The starting design was a 63-residue minibinder of two helices joined by a glycine-rich turn, and it had no reliably predicted seat on its target, a bacterial Cu-Zn superoxide dismutase. All structures and outcomes described here were computed, not measured.

Target sequence: MRPLLLLGVAAMLAGCASAPADRGPLSAEATLKDKDGKQVGVATLIETTEGVRLAVTGFRLPPGAHGLHIHAVGLCEPPEFTSAGAHFNPGGKQHGRMNPAGAHAGDLPNLVVAASGQGGLDITTKAITLSAGPNSVLDKPTALVVHANPDDDKTDPTGNSGGRIACGVITK

Starting design: GEEEEEEEAEELARAMAKQFLKLLKAARKRMKKGGGDPDKYRKDLEFLAYILRLFIKVLAEAQ

Co-folded model of the target and the binder:
């Protein structure tokens, strides 16, 4: 009985000592490139107890509101970026945060770009995770995509957001 | 060409600096606004550090 108890305690202490918590919170990033391969933005994702914090910085983008979505396939093949597939949608829902049958887990607020060509977004969402699970954007490669037109937040399948003008694979 | 690439790199650096200053100002405002939660302010600064590392990586690649 005593040797088994000592082995159990040693295993617990060894497990705690090797925990990867010293690596900081789960994080991910994307570098957004346009159809010509020019960098037009960056995104940082950090998983917290309140959800995933996502910050997007856009530059050299057309002024106006642009649909912004996580797509299900982590491939960004120019010029059309159709390689990124459909919106990330593990829940099998329709498009739109204002749609009663929505939303896709990958549906995000529009990226609003000023006359200078610069835009920013800083949100926290519980619709996705970086940790493993059905809504993880890292278990299988995914991509962040900027669209030509505003997302109307309502119309399946894309919110009438139009073509894809920038794409970046979400990576650890 | 070479002149166009230098202008693009400078524009990129300026855009990143401007955006980073906006994020920093917003974090400082949150800290002041209610005697903000010290843990939440620390989380803001940690997040800004991740953003800054990415900006540095992008600017290094633009050279």
């Amino acid at each position: 009985m005593r040797p088994l108890l000592l082995l159990g305690v040693a295993a617990m202490l060894a497990g705690c000592a090797s925990a990867p918590a010293d690596r900081g919170p789960l994080s991910a990033e994307a570098t957004l490139k346009d159809k010509d391969g020019k960098q037009v933005g960056v995104a940082t994702l950090i998983e917290t107890t309140e959800g995933v914090r996502l910050a997007v910085t856009g530059f050299r983008l057309p002024p106006g509101a642009h649909g912004l979505h996580i797509h299900a396939v982590g491939l960004c093949e120019p010029p059309e970026f159709t390689s990124a597939g459909a919106h990330f949608n593990p829940g099998g829902k329709q498009h739109g945060r204002m749609n009663p049958a929505g939303a896709h887990a990958g549906d995000l607020p529009n990226l609003v770009v000023a006359a200078s060509g610069q835009g920013g977004l800083d949100i926290t969402t519980k619709a996705i995770t970086l940790s493993a699970g059905p809504n993880s954007v890292l278990d299988k490669p995914t991509a962040l995509v900027v669209h030509a037109n505003p997302d109307d937040d309502k119309t399946d399948p894309t919110g009438n957001s139009g073509g894809r003008i920038a794409c970046g694979v979400i990576t650890k | 060409g070479e002149e166009e690439e230098e202008e693009e790199a400078e524009e990129l650096a300026r855009a990143m600096a401007k955006q980073f200053l906006k994020l920093l100002k917003a974090a400082r405002k949150r800290m002041k606004k209610g005697g903000g939660d010290p843990d939440k302010y620390r989380k803001d600064l940690e997040f800004l550090a991740y953003i800054l590392r990415l900006f540095i990586k992008v600017l290094a690649e633009a050279q």

The first step was D44E+F47M, and our model suggested that it hindered recognition of the target. In the binder's second helix, an acid grew longer and an aromatic ring became a flexible chain. Neither version docked convincingly, so no contact explained the loss.

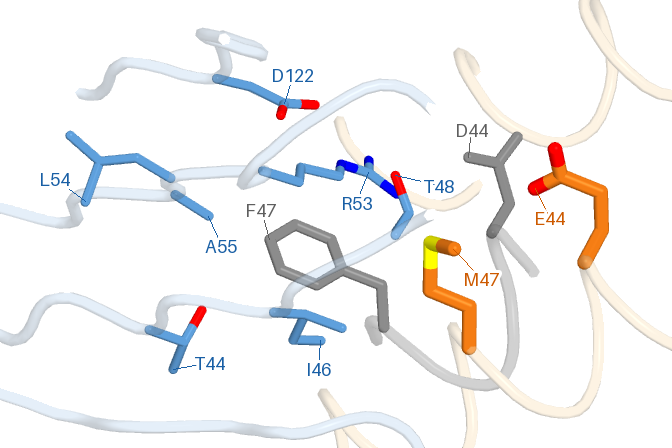
D44E+F47M near target Thr44, Ile46, Arg53 and Ala55, with old side chains gray, new ones orange and target residues blue. Throughout, dashed lines are the polar contacts of just the one model drawn; the text follows the consensus of the predictions, so the two can differ.

I'd call D44P a predicted loser for binding. The placement remained uncertain, though proline lacks a backbone NH and may have disturbed the second helix.

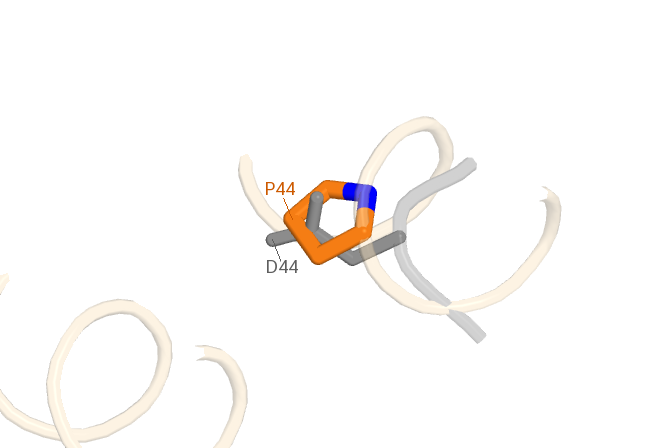
D44P, with the old binder laid onto the new pose and no target residue near enough to draw.

Under D44I+E61K, the predicted affinity moved downward. Two acids of the second helix gave way to a hydrocarbon and a base, but without a trustworthy pose the cause stayed unknown.

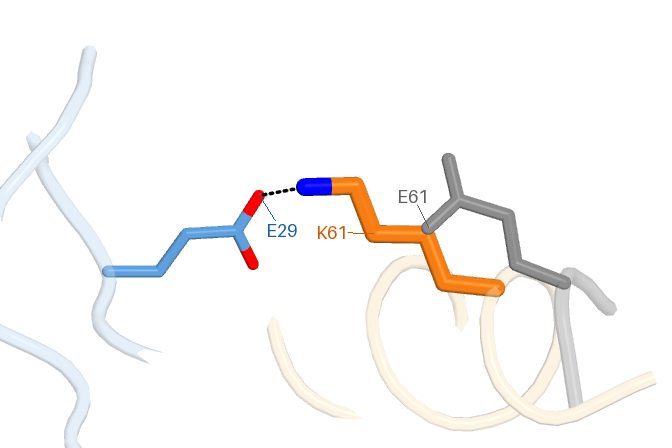
E61K near target Glu29, with the old binder laid onto the new pose.

The model suggested that L54V+V58S enhanced recognition, and this became the working design. A defined pose emerged, with the second helix against the target's β-strands. Binder Val54 rested on target Glu29 and Thr44, and binder Ser58 hydrogen-bonded to target Gln39. The shorter valine may have let the helix settle while serine supplied a polar partner, but neither was tested alone.

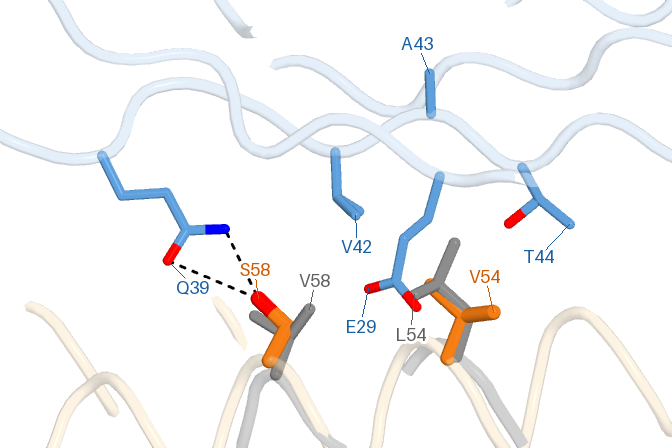
L54V+V58S near target Glu29, Gln39, Val42 and Thr44, with the old binder laid onto the new pose.

L23Q was a heavy loser for predicted binding. Leu23, in the binder's first helix, had leaned against target Asp122, and with glutamine the pose became uncertain. A nonpolar side chain seemed to be needed even beside this acid, perhaps also to hold the helices together.

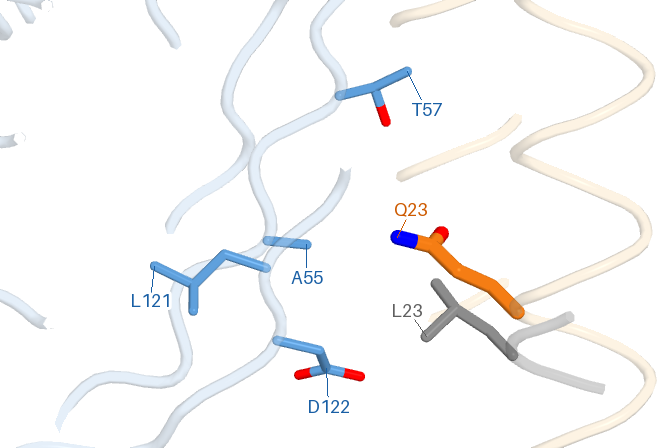
L23Q near target Ala55, Thr57, Leu121 and Asp122.

With R42I+I51Q, the computed affinity fell sharply, and the binder lost its defined seat. Its Arg42 had made no lasting contact, whereas its Ile51 had covered target Thr44 and Ala55. That made Ile51 the likelier cause, although the pair could not prove it.

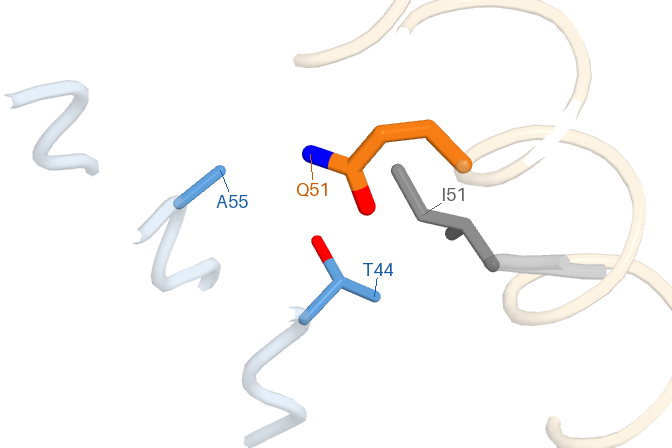
I51Q near target Thr44 and Ala55.

The model indicated that E11L+L12F, in the first helix, weakened recognition. Binder Glu11 had formed a salt bridge with target Arg60, while leucine only grazed target Gln118. Phe12 met target Gln39 and Phe59, as Leu12 had. Binder Gln19 gained a hydrogen bond to the backbone of target Val56, and binder Met16 lost its packing against target Val42. The missing salt bridge was a plausible cost.

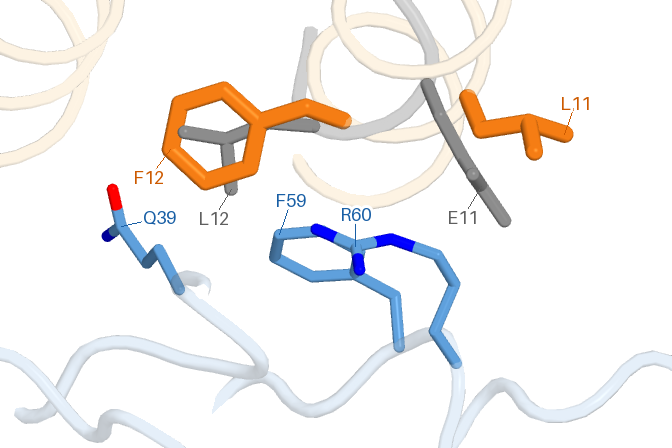
E11L+L12F near target Gln39, Phe59 and Arg60.

I'd call A62I a predicted winner, and it was carried forward. Ala62, in the binder's tail, had brushed target Gln39, but isoleucine held no persistent contact, and binder Met16 eased away from target Val42. The contacts did not explain the gain.

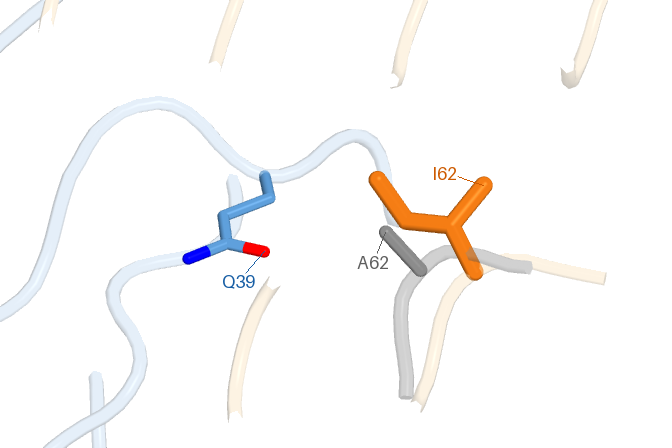
A62I near target Gln39.

Under I51Q alone, the predicted affinity dropped steeply. Glutamine still lay against target Thr44 but lost Ala55, and a hydrogen bond from binder Gln19 to the target backbone did not compensate. A polar amide was probably a poor cover for the methyl groups on this patch of sheet.

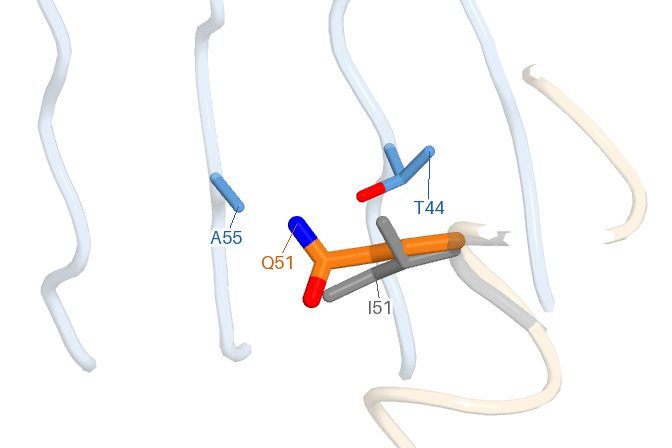
I51Q near target Thr44 and Ala55, with the old binder laid onto the new pose.

Our model suggested that E8S+F47Q hindered recognition. Binder Glu8 had only skimmed target Gln39 and Arg60, and serine did little more. Binder Phe47 had spanned target Ile46, Arg53 and Ala55; glutamine kept Ile46 and hydrogen-bonded to Arg53 but gave up Ala55. Binder Ile51 also reached Ile46, and the Gln19 bond appeared again. Either the lost ring or the lost charge could have been responsible.

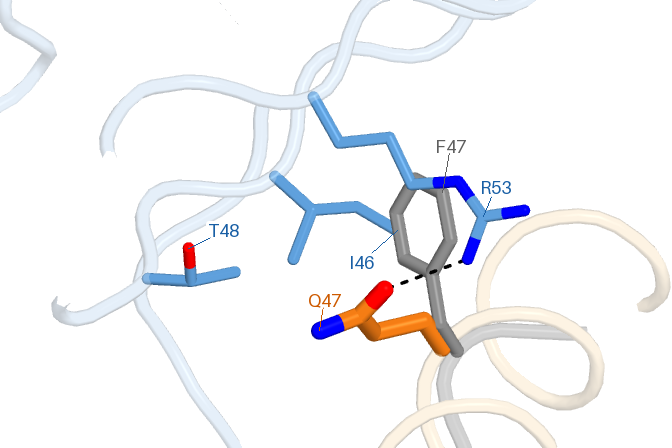
F47Q near target Ile46, Thr48 and Arg53, with the old binder laid onto the new pose.

M16W+K57R came out as a heavy loser for modelled binding, with no dependable pose. Binder Met16 had lightly touched target Val42, and binder Lys57 had lain along target Glu29 in a salt bridge. Arginine kept the charge, so crowding by tryptophan was a reasonable suspicion, though unconfirmed.

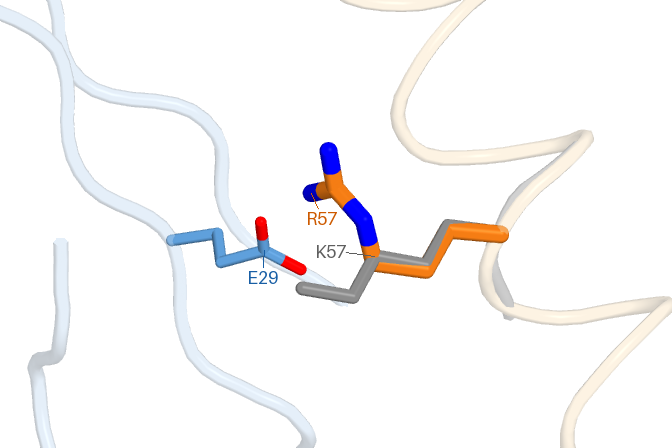
K57R near target Glu29, with the variant laid onto the earlier design's pose.

With E5K+L12M, the predicted affinity rose, and both mutations joined the working design. Binder position 5 stayed clear of the target. Leu12 had by then been resting on target Phe59 alone, and the more flexible methionine reached Gln39 too. Binder Val54 added target Val42, and the Gln19 backbone bond formed, though it had also accompanied losses. Closer packing may have helped, but so might Lys5, by easing repulsion in the binder's glutamate-rich first helix.

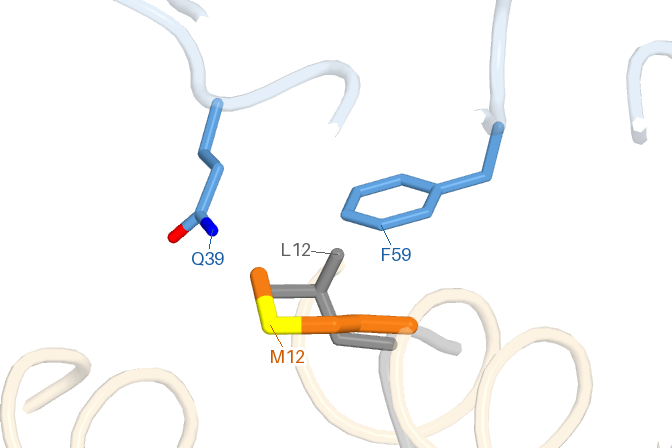
L12M near target Gln39 and Phe59.

The model suggested that F47L greatly impaired recognition. Leucine kept target Ile46 and picked up Thr48, but let go of Arg53 and Ala55. Binder Val54 lost target Val42, and a new salt bridge from binder Glu8 to target Lys38 did not make up the difference. Hydrophobicity alone seemed insufficient here: an aromatic face can interact favorably with arginine in a way leucine cannot.

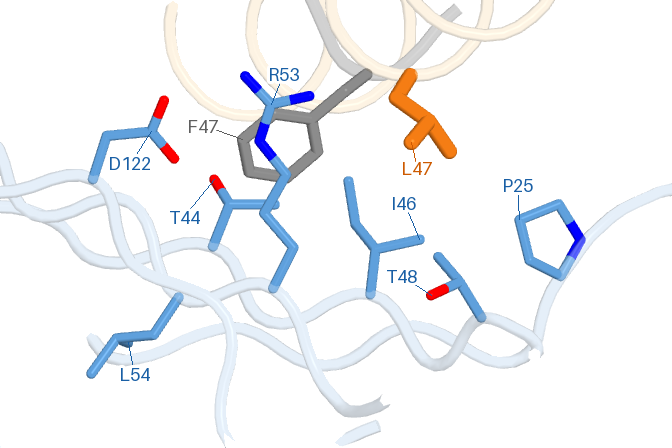
F47L near target Thr44, Ile46, Thr48 and Arg53.

I'd call K57E+S58Q a predicted loser. Binder Glu57 put a negative charge beside target Glu29, where lysine had made a salt bridge. Binder Gln58 kept serine's hydrogen bond to target Gln39, added one to Thr31 and touched Val42, while binder Val54 lost target Val42 and Thr44. Repulsion and poorer packing probably outweighed the additions.

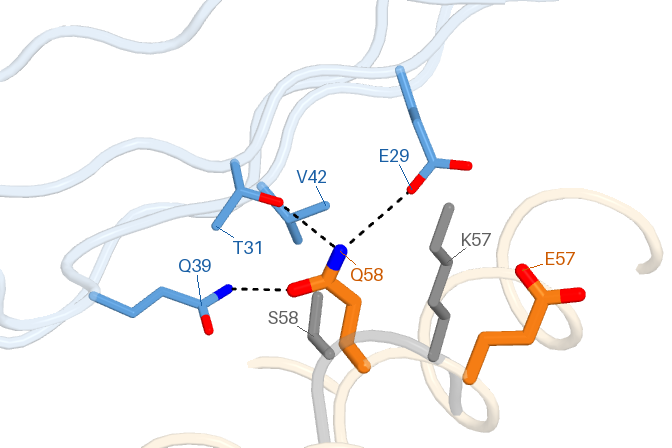
K57E+S58Q near target Glu29, Thr31, Gln39 and Val42.

Under I51Y+F55L, the computed affinity plunged, and the docking became uncertain. Binder Ile51 had sat on target Thr44 and Ala55, and binder Phe55 on target Val42 and Thr57. Tyrosine may have been too large for one site, or leucine too small for the other.

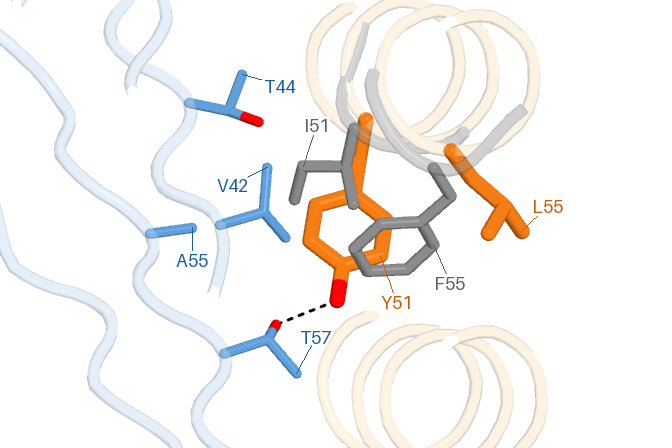
I51Y+F55L near target Val42, Thr44, Ala55 and Thr57.

Our model suggested that F47D+Y50T improved recognition, and the pair was kept. Binder Asp47 gave up target Ala55 but stayed against Ile46 and Arg53, now forming a salt bridge with the arginine. Binder Thr50 retained only target Ile46, where tyrosine had also covered Pro25 and Ser27. Binder Glu8 paired with target Lys38, while the Val54 contact with target Val42 and the Ser58 hydrogen bond disappeared. Charge pairing may have repaid the loss of the Phe47 ring as glutamine's neutral hydrogen bond had not, although Thr50 could have shared the credit.

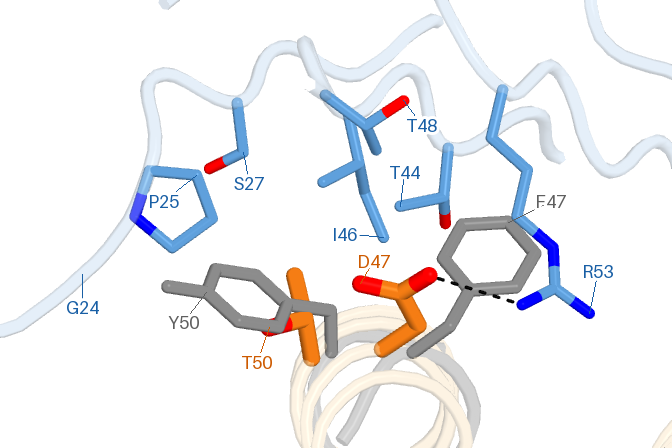
F47D+Y50T near target Pro25, Ser27, Ile46 and Arg53.

K57E on its own was a heavy loser for predicted binding. The binder lysine's packing and salt bridge with target Glu29 were gone, along with any reliable pose. This supported the inference that an acid facing Glu29 was costly.

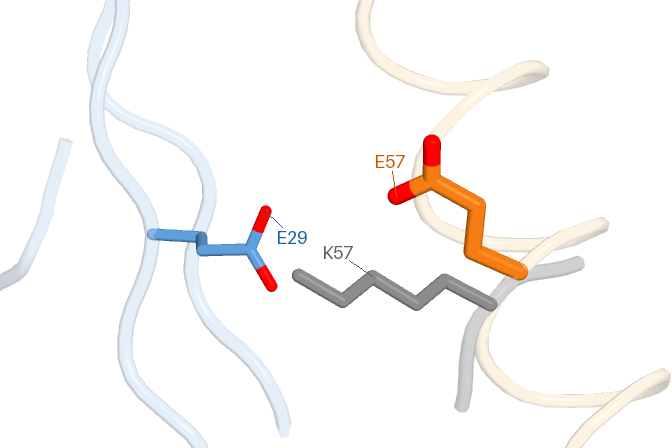
K57E near target Glu29, with the variant laid onto the earlier design's pose.

The best design overall therefore carried E5K+L12M+F47D+Y50T+L54V+V58S+A62I. It was predicted to bind far better than the start, with a confidently modelled interface.

Final design: GEEEKEEEAEEMARAMAKQFLKLLKAARKRMKKGGGDPDKYRKDLEDLATILRVFIKSLAEIQ

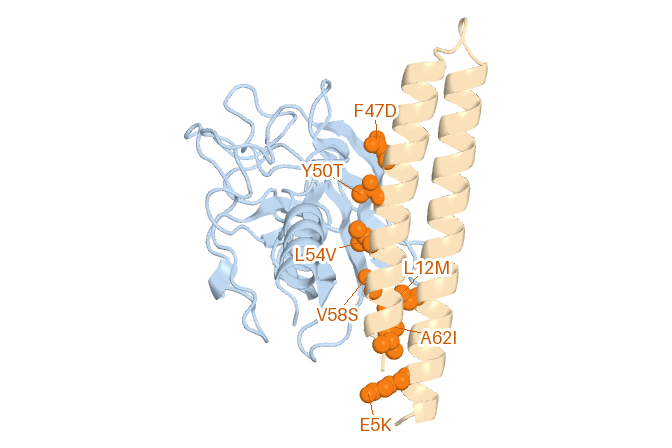
The final complex, with the target pale blue, the binder pale orange and side chains that differ from the start as orange spheres.

For this target, the predictions favored nonpolar side chains laid across the exposed sheet: binder Ile51 on target Thr44 and Ala55, Val54 on target Glu29 and Thr44, Phe55 on target Val42 and Thr57, and Leu23 against target Asp122. Binder Met12 and Ala15 extended this cover to target Phe59, binder Thr50 met target Ile46, and binder Gln19 bonded to the target backbone at Val56.

Around that core, they favored complementary charges. Binder Lys57 answered target Glu29, while binder acids answered the target's bases: Glu4 and Glu8 for Lys38, Glu11 for Arg60, and Asp44 and Asp47 for Arg53. Binder Arg30 remained near that same arginine, an untested repulsion.

The changes most clearly disfavored, each tested alone, were glutamine at binder position 23 or 51, leucine for Phe47 and an acid at 57. Larger rings at 16 or 51 also warranted caution, though they were tried only alongside other mutations.